# A minibinder against a Megasphaera flavin reductase-like protein

Target, a flavin reductase-like domain-containing protein from Megasphaera, or possibly one domain of it: MIQASEYGKIFNDRLNKGAFLNTSNGQKANTMTVSWGSLGIMWGAPTVTIMVRQTRYSKENLNAVKAFTLSVPMDDSYKDALALCGSKSGRDTDKFAAAGITLQAPKTGIVPVIGGGPFLQLECSVVYERKMDLACLNPDEREKWYGDTEHTFYIGKINAVYTV

Starting binder, 78 residues: MSEEEIEERKERLREILKERGVQPPIRIKVLKDGYAVIFQFSEKGYLFYILDENNNVLKYKLVSSLEEAEELMEKEEQ

A model of the two together, with the target as the first chain:
């Protein structure tokens, strides 16, 4: 059994400061900054939930390859990289070089992780995805966060979780 | 590059990947400035990577047969 609960405090303490969501179309990786999600148990297994705007290239990758990795910085050394990777611009093959980050082979998965560290790394397979129904969102939150598009929820089964 | 130098570089890469907890590659080819490697992640799933000397991923491709992965690897010896 994957021991994701061991890392719950790190995840909750760091996610709101940003994490790298890494995706792939099978030939080219992309990263984007996410700050919203949850770590939990669903379908009897450790899972992570993330939210991705429908207009991002990561959405296209997740349609093609049902896997992702999440690289959660464990200190503030990636603050500028997270800011750059959180922009609304489309796919940019220079994003890794511009942000000063690299990719490295994951332990077991099919999507690379951000190299270096310190990171909490999660390697995940997508087990659920659902476009948000804005009619189901509390009106105050809908007004505050959503003007022109909504997120898709992705729930990933955690296949490996570790620190580097 | 001599066969001895090639094998030494392969062993160095295997040690680095093992230290990082990465599954061992099923194929390694030493390149001028890095490596081509093949991992098997499932019965019919293979990952082809190009790594630099610092083991950063420069390119990769997900393929469904070992033959396709080996063809990609063979092209890197030009």
């Amino acid at each position: 059994m994957i021991q994701a609960s061991e890392y719950g405090k790190i995840f909750n303490d760091r996610l709101n400061k940003g994490a790298f969501l890494n995706t792939s179309n099978g030939q080219k990786a992309n990263t984007m900054t996410v700050s919203w999600g949850s770590l939990g148990i669903m379908w009897g297994a450790p899972t992570v939930t993330i939210m991705v705007r429908q207009t991002r290239y990561s959405k296209e990758n997740l349609n093609a390859v049902k896997a992702f990795t999440l690289s959660v910085p464990m200190d503030d050394s990636y603050k500028d990289a997270l800011a750059l990777c959180g922009s609304k611009s489309g796919r940019d093959t220079d994003k890794f070089a511009a942000a000063g980050i690299t990719l490295q082979a994951p332990k077991t998965g099919i999507v690379p992780v951000i190299g270096g560290g310190p990171f909490l790394q999660l390697e995940c397979s997508v087990v659920y995805e659902r476009k948000m129904d804005l009619a189901c969102l509390n009106p105050d939150e809908r007004e505050k966060w959503y003007g022109d598009t909504e997120h898709t929820f992705y729930i990933g089964k955690i296949n490996a979780v570790y620190t580097v | 590059m001599s066969e001895e130098e090639i094998e030494e570089r392969k062993e160095r890469l295997r040690e680095i990947l093992k230290e990082r907890g990465v599954q061992p590659p099923i194929r390694i080819k030493v390149l001028k400035d890095g490596y081509a490697v093949i991992f098997q992640f499932s019965e019919k799933g293979y990952l082809f990577y190009i790594l630099d000397e610092n083991n950063n991923v420069l390119k990769y491709k997900l393929v469904s047969s070992l033959e396709e992965a080996e063809e990609l690897m063979e092209k890197e010896e030009q």

The site comprised the target's Ser24 to Ala29 segment and its long loop from Thr102 to Pro112. Binder strand 4 lay against the former, while strand 3, helix 1 and several loops met the latter. Backbone hydrogen bonds paired binder Gln23, Val57 and Leu62 with target Lys107, Leu103 and Gly26, respectively.

All structures and binding changes here were computed, and none was confirmed by measurement. Each trial mutated the incumbent, the best binder up to that point.

## The faces of strands 3 and 4

Trial 1 made Tyr49Ala+Tyr60Ile, and against the starting design the variant lost heavily on predicted affinity. On strand 3, Tyr49 had touched target Ala105. On strand 4, Tyr60 had hydrogen-bonded to target Ser24 and covered target Gly26 to Ala29 and Pro112. The variant could not be placed reliably. Removing both rings probably cost too much contact surface, though their shares could not be separated.

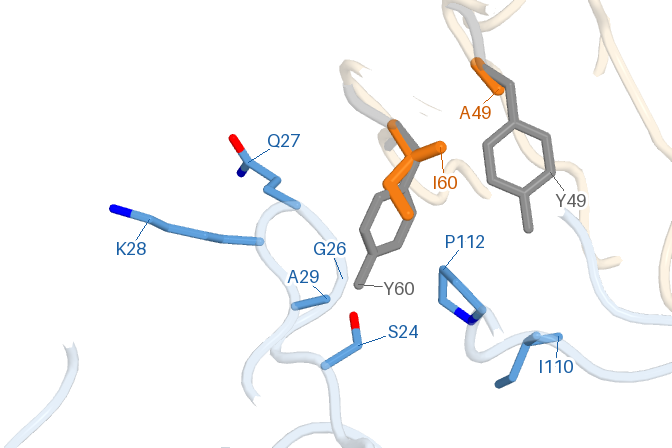
Tyr49Ala+Tyr60Ile laid onto the earlier pose near target Ser24, Lys28 and Pro112, with old side chains gray, new ones orange and target residues blue. These views use one predicted model apiece and draw its polar contacts as dashes; a bond that most other predictions lack is treated as absent in the text.

Trial 2, Glu4Leu+Tyr60Phe, was flagged for a predicted affinity gain and became the incumbent. Position 4, in helix 1, made no lasting target contact in either form. Phe60 gave up the hydrogen bond to target Ser24 but kept the tyrosine's packing. The hydroxyl therefore looked dispensable, although an indirect contribution from Leu4 could not be excluded.

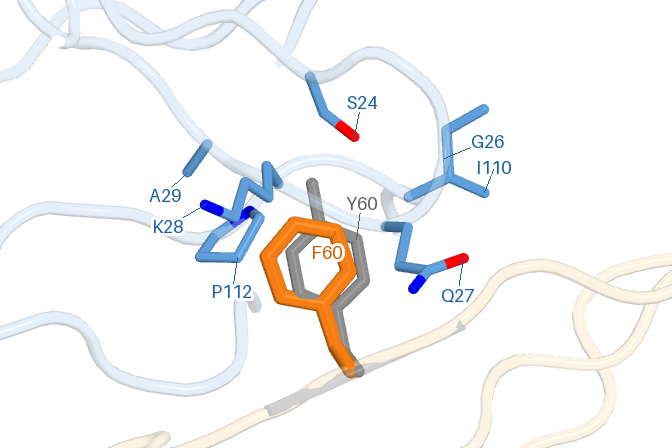
Tyr60Phe among target Ser24, Gly26 to Ala29 and Pro112.

In trial 3, the sequence containing Arg20Glu+Val22Tyr+Phe60Glu was predicted to bind far more loosely, and no dependable pose emerged. Arg20, in helix 1, and Val22, in the following loop, had only grazed the target's long loop. Phe60 had been extensively packed, so replacing it with a carboxylate, which is costly to shield from water, was the likeliest cause.

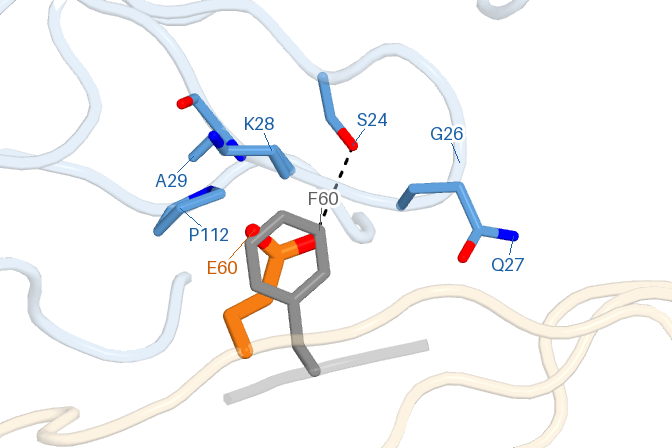
Phe60Glu with target Ser24, Gly26 to Ala29 and Pro112.

Where Phe41Pro+Tyr49Met was made, in trial 4, predicted affinity climbed, and both mutations were carried forward. Loop residue Pro41 still met target Ile110, and Met49 still met target Ala105. The new contacts arose elsewhere: binder Phe39, Leu47 and Leu62 reached target Ala105, Pro106 and Ile110, respectively. Exchanging two bulky rings for slimmer side chains may have let the sheet settle closer.

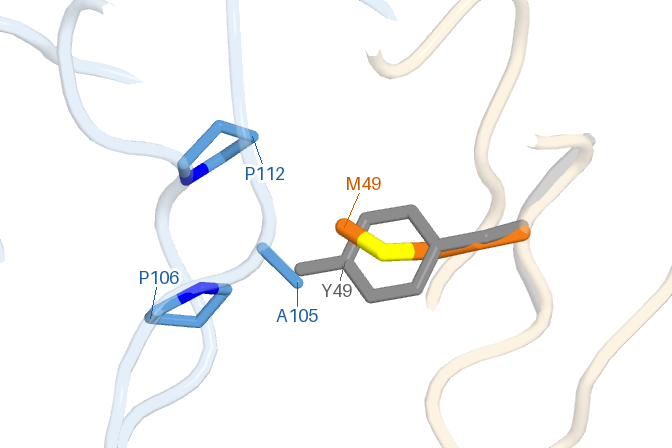
Tyr49Met beside target Ala105, Pro106 and Pro112.

## Strand 4 and the surrounding loops

Trial 5 made Lys61Gly+Leu62Ile on strand 4, and against the incumbent the variant lost badly on computed affinity. Lys61 had rested on target Gln27, which glycine scarcely reached. Ile62 kept leucine's backbone bond to target Gly26 and its packing there and on target Ile110. Glycine may also have loosened the strand, but a poorer fit of isoleucine remained possible.

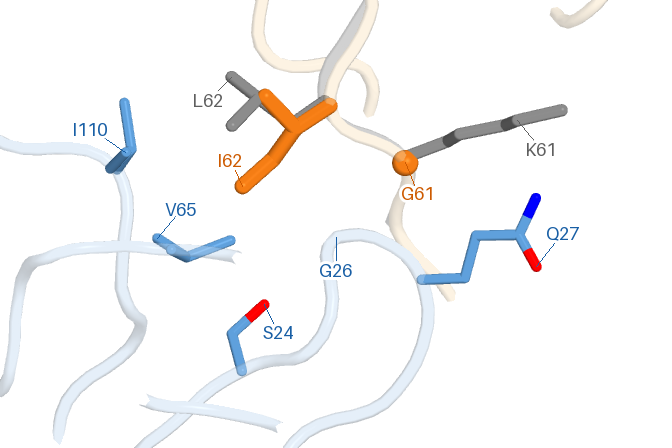
Lys61Gly+Leu62Ile near target Gly26, Gln27 and Ile110.

Trial 6, Val22Asn+Met49Tyr, drew a flag for a large predicted affinity loss. Asn22 gained a hydrogen bond to the backbone of target Pro106, and the restored Tyr49 touched target Ala105 and Pro106. However, binder Phe39 and Leu47 lost their contacts with those same residues, and binder Gln23 left target Thr108. This fitted the idea that a ring at 49 held its neighbours away, though Asn22 may have contributed.

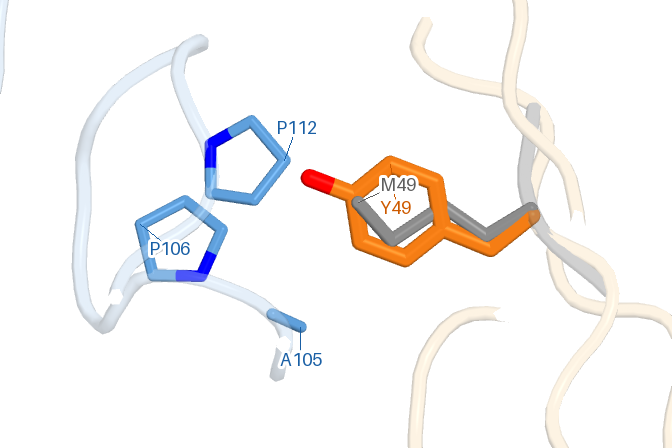
Met49Tyr beside target Ala105, Pro106 and Pro112.

In trial 7, the sequence containing the loop mutations Gln23Met+Gly45Lys+Asn55Leu bound more tightly in the prediction and became the incumbent. Met23 kept the backbone bond to target Lys107 and the packing on target Thr108, but lost glutamine's hydrogen bond to the backbone of target Gly109. Lys45 merely brushed target Ile110, and Leu55, like the asparagine, hardly met target Leu103 and Gln104. Binder Pro41 gained contact with target Gly109, while binder Arg20 lost its bond to target Gln104. These mixed changes did not clearly explain the gain.

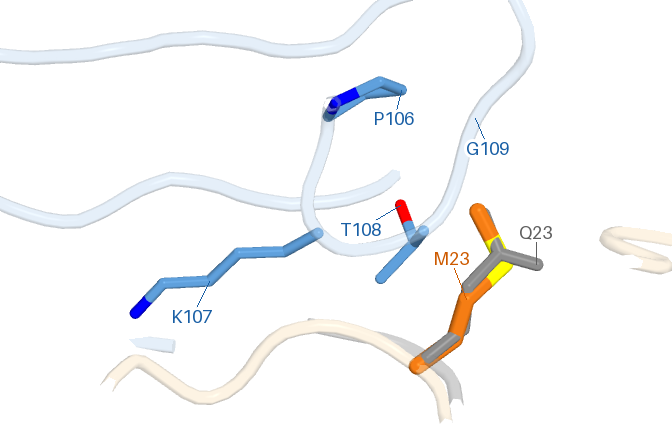
Gln23Met along target Pro106 to Gly109.

## Contacts around Ala105 and Ile110

Where Met49Glu+Leu55Ala was made, in trial 8, predicted affinity dropped steeply, and the complex could not be modelled with confidence. Leu55 had been peripheral, whereas Met49 had lain against target Ala105. A negative charge facing that methyl group would have had no partner, making Glu49 the more plausible cause.

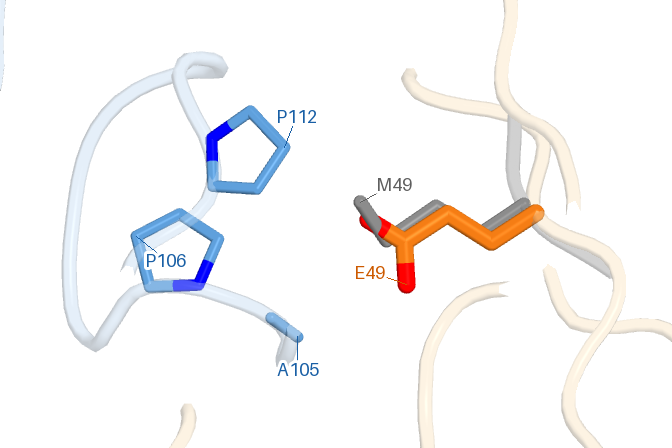
Met49Glu with target Ala105, Pro106 and Pro112.

Trial 9 made Leu55Tyr+Leu62Trp, and the variant fell far behind the incumbent on predicted affinity, with no reliable pose. Leu62 had fitted against target Gly26 and Ile110 while its backbone bonded to the glycine. Tryptophan may have been too large for that arrangement, though the new ring at 55 was not tested separately.

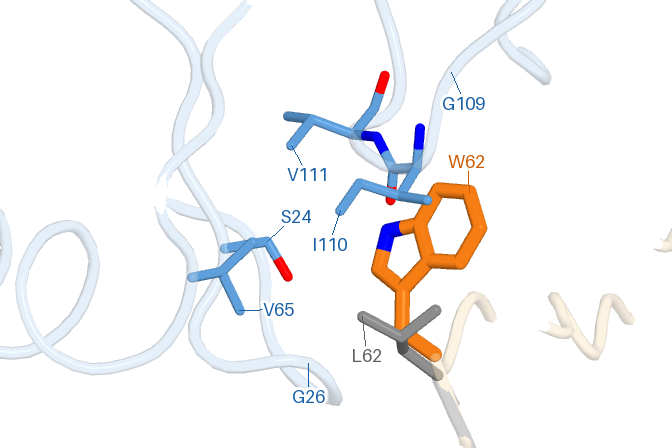
Leu62Trp laid onto the earlier pose near target Gly26, Val65 and Ile110.

Trial 10, Gly21Pro+Lys45Glu+Leu62Glu, was flagged for a large computed affinity loss. Gly21 had grazed target Lys107, whereas Pro21 reached target Tyr162 and Val164. Glu45 came to rest on target Ile110, and Glu62 retained leucine's contacts, while binder Asn56 lost a hydrogen bond to target Gln104. Two carboxylates against a nonpolar isoleucine were probably unfavourable, and proline may have strained its loop.

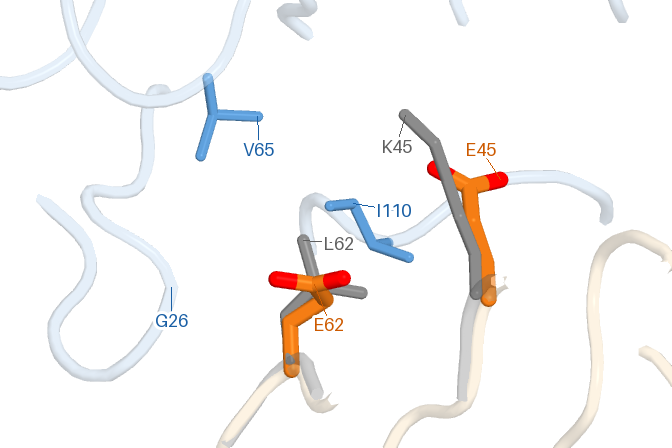
Lys45Glu+Leu62Glu near target Gly26, Val65 and Ile110.

In trial 11, the sequence containing Leu47Ile+Met49Leu, both on strand 3, was predicted to bind much more loosely. Ile47 kept target Ile110 but no longer reached target Pro106, and Leu49 still touched target Ala105. That modest change did not fully account for so large a loss. Both replacements were hydrophobic, which suggested that side-chain shape also mattered here.

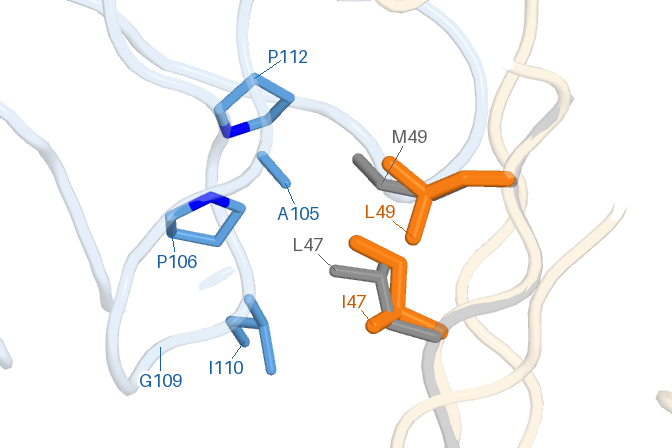
Leu47Ile+Met49Leu facing target Ala105, Pro106 and Ile110.

## Strand 4 and the loop at position 41

Where Lys61Tyr+Leu62Asn was made, in trial 12, modelled affinity fell sharply. Tyr61 stayed on target Gln27, and Asn62 kept leucine's contacts while adding a hydrogen bond to the backbone of target Ile110. Meanwhile binder Leu47 lost target Ile110, and binder Asn56 lost its bonds to target Thr102 and Gln104. The new polar contact apparently could not offset these disruptions.

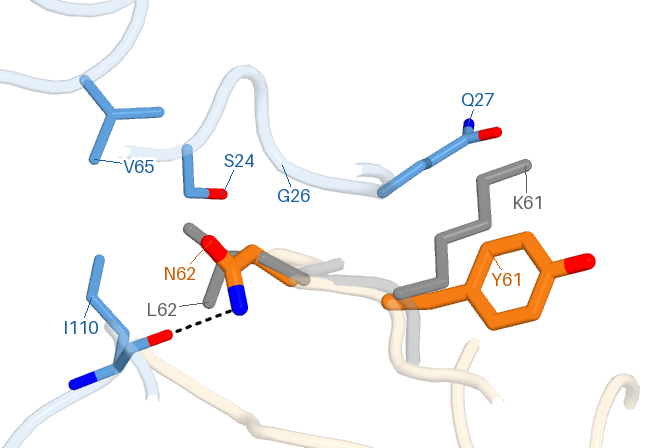
Lys61Tyr+Leu62Asn near target Gly26, Gln27 and Ile110.

Trial 13 made Asn56Asp+Phe60Ile+Lys61Arg, and against the incumbent the variant lost on predicted affinity. Loop residue Asp56 still touched target Thr102 but lacked asparagine's hydrogen bonds to it and to target Gln104. Ile60 kept target Lys28, Ala29 and Pro112 but lost target Ser24, Gly26 and Gln27. Arg61 added a bond to the backbone of target Gln27, and binder Leu62 reached target Val65. These additions seemingly did not make up for the missing amide and ring.

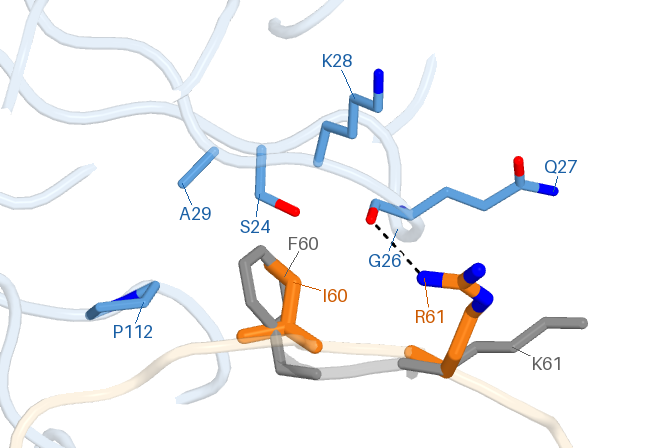
Phe60Ile+Lys61Arg beside target Ser24, Gly26 to Ala29 and Pro112.

Trial 14, Arg20Thr+Phe60Leu+Leu62Glu, raised a flag for a large predicted affinity loss and gave no trustworthy pose. Arg20 had bonded to target Lys107 through a backbone contact, which threonine could in principle have kept. Suspicion fell more on strand 4, where the ring over target Gly26 to Ala29 was removed and a charge replaced the leucine on target Ile110.

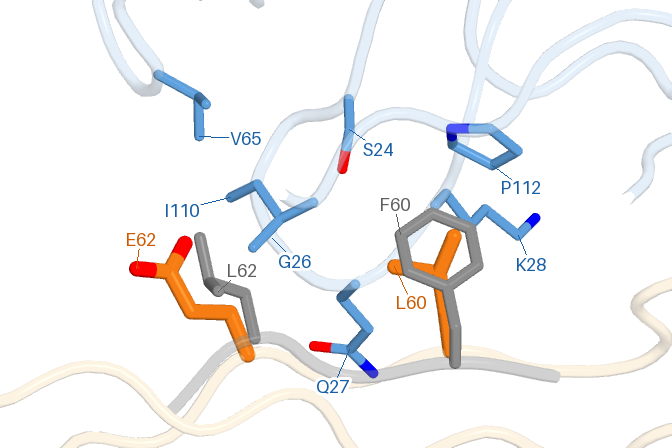
Phe60Leu+Leu62Glu with target Gly26, Lys28, Ile110 and Pro112.

In trial 15, the sequence containing Pro41Met+Met49Leu+Leu62Thr was expected to bind far more loosely. Met41 added target Thr108 to proline's contacts, Leu49 stayed on target Ala105, and Thr62 kept the backbone bond to target Gly26 but no longer packed against it. Binder Lys45 settled on target Ile110, yet binder Met23, Phe39 and Leu47 lost target Thr108, Ala105 and Ile110, respectively. The longer side chain at 41 may have displaced its neighbours, but no single mutation could be blamed.

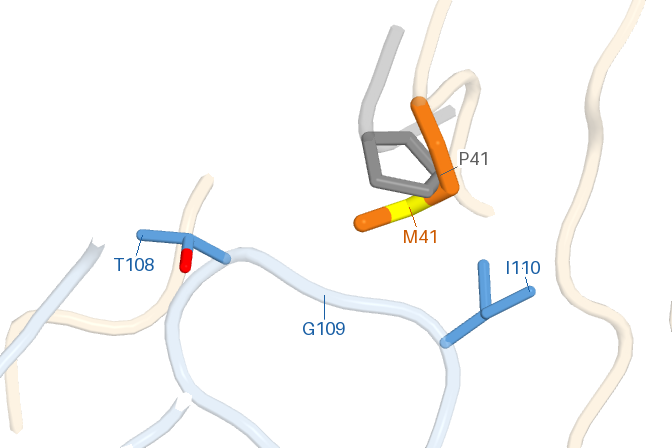
Pro41Met beside target Thr108, Gly109 and Ile110.

Where Pro41Leu+Leu55Phe was made, in trial 16, predicted affinity slid a long way, and the binder's placement became uncertain. Pro41 had sat against target Gly109 and Ile110, and its compact, rigid ring may have helped shape the binder's loop. Because the starting design had held a pose with Phe41, bulk alone was an incomplete explanation, and Phe55 may have shared responsibility.

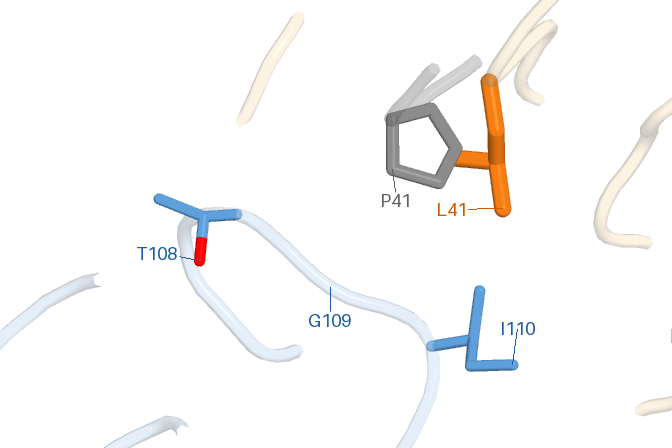
Pro41Leu with target Thr108, Gly109 and Ile110.

## The rim near Lys107

Trial 17 made Arg20Glu+Val22Tyr, and the variant roughly tied on predicted affinity, leaving the incumbent in place. Glu20 kept the backbone contact with target Lys107, and Tyr22 lay against target Ala105 to Lys107, which valine had only skimmed. Binder Val57 gained target Ala105, but binder Phe39 lost it, and binder Asn56 lost its bond to target Gln104. Tolerance of this pair, albeit in a later incumbent, pointed to Phe60Glu as the main problem in trial 3.

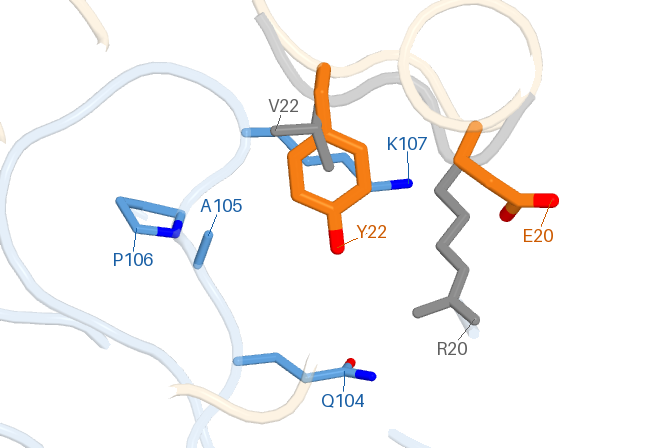
Arg20Glu+Val22Tyr along target Gln104 to Lys107.

Trial 18, Gly21Glu+Leu55His, was flagged for a predicted affinity loss. Glu21 formed a salt bridge with target Lys107 and touched target Tyr162, and binder Met23 gained packing on that lysine. His55 lost leucine's faint contacts, and binder Asn56 again lost its bond to target Gln104. Salt bridges at an interface's edge often contribute little, and this one may not have repaid the loss of glycine's flexibility or of Leu55.

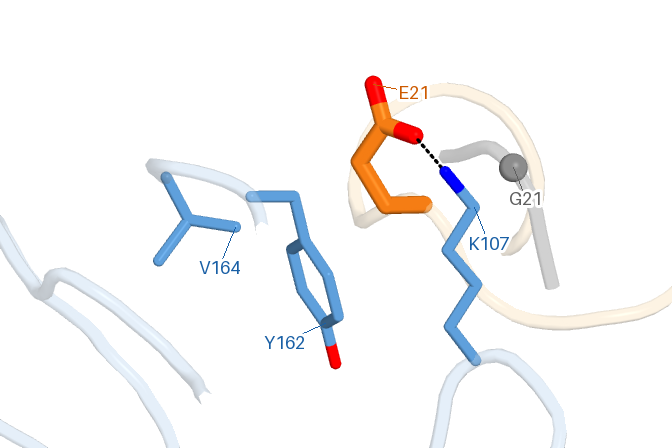
Gly21Glu near target Lys107, Tyr162 and Val164.

## What the predictions favor

The best design was the trial 7 incumbent, carrying Glu4Leu+Gln23Met+Phe41Pro+Gly45Lys+Tyr49Met+Asn55Leu+Tyr60Phe. Its modelled interface was confident, and it was predicted to bind far better than the starting design.

Final sequence: MSELEIEERKERLREILKERGVMPPIRIKVLKDGYAVIFQPSEKKYLFMILDENLNVLKFKLVSSLEEAEELMEKEEQ

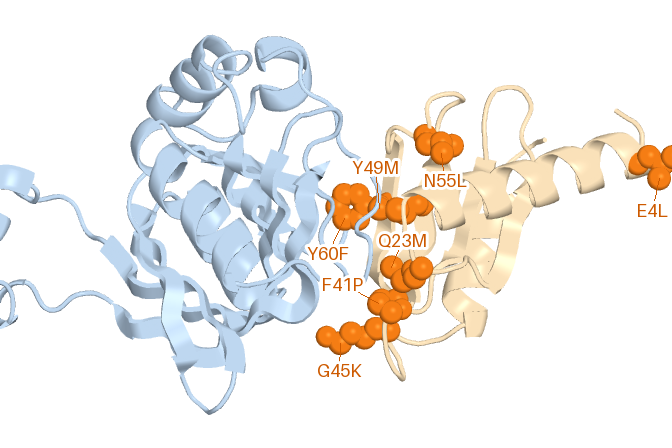
The whole final complex, with the target pale blue, the binder pale orange and side chains that differ from the start as orange spheres.

The predictions favored close, largely nonpolar packing around backbone hydrogen bonds from binder positions 23, 57 and 62. Since mutations always came in groups, preferences at individual positions remained inferences.

On strand 4, they favored an aromatic ring at 60, with phenylalanine sufficient, lysine at 61 against target Gln27, and leucine at 62 against target Gly26 and Ile110. Along the target's long loop, they favored compact Pro41, Leu47 spanning target Pro106 and Ile110, and flexible, unbranched Met49 sharing target Ala105 with binder Phe39. The amide of binder Asn56 suited target Thr102 and Gln104, while positions 20 and 22 tolerated at least one very different pair.

The changes to avoid were acidic residues at 49, 60 or 62, aliphatic replacements for the ring at 60, and departures from Leu62 or Pro41, even to other hydrophobic residues. Added hydrogen bonds or salt bridges brought no predicted gain when established contacts were lost alongside them.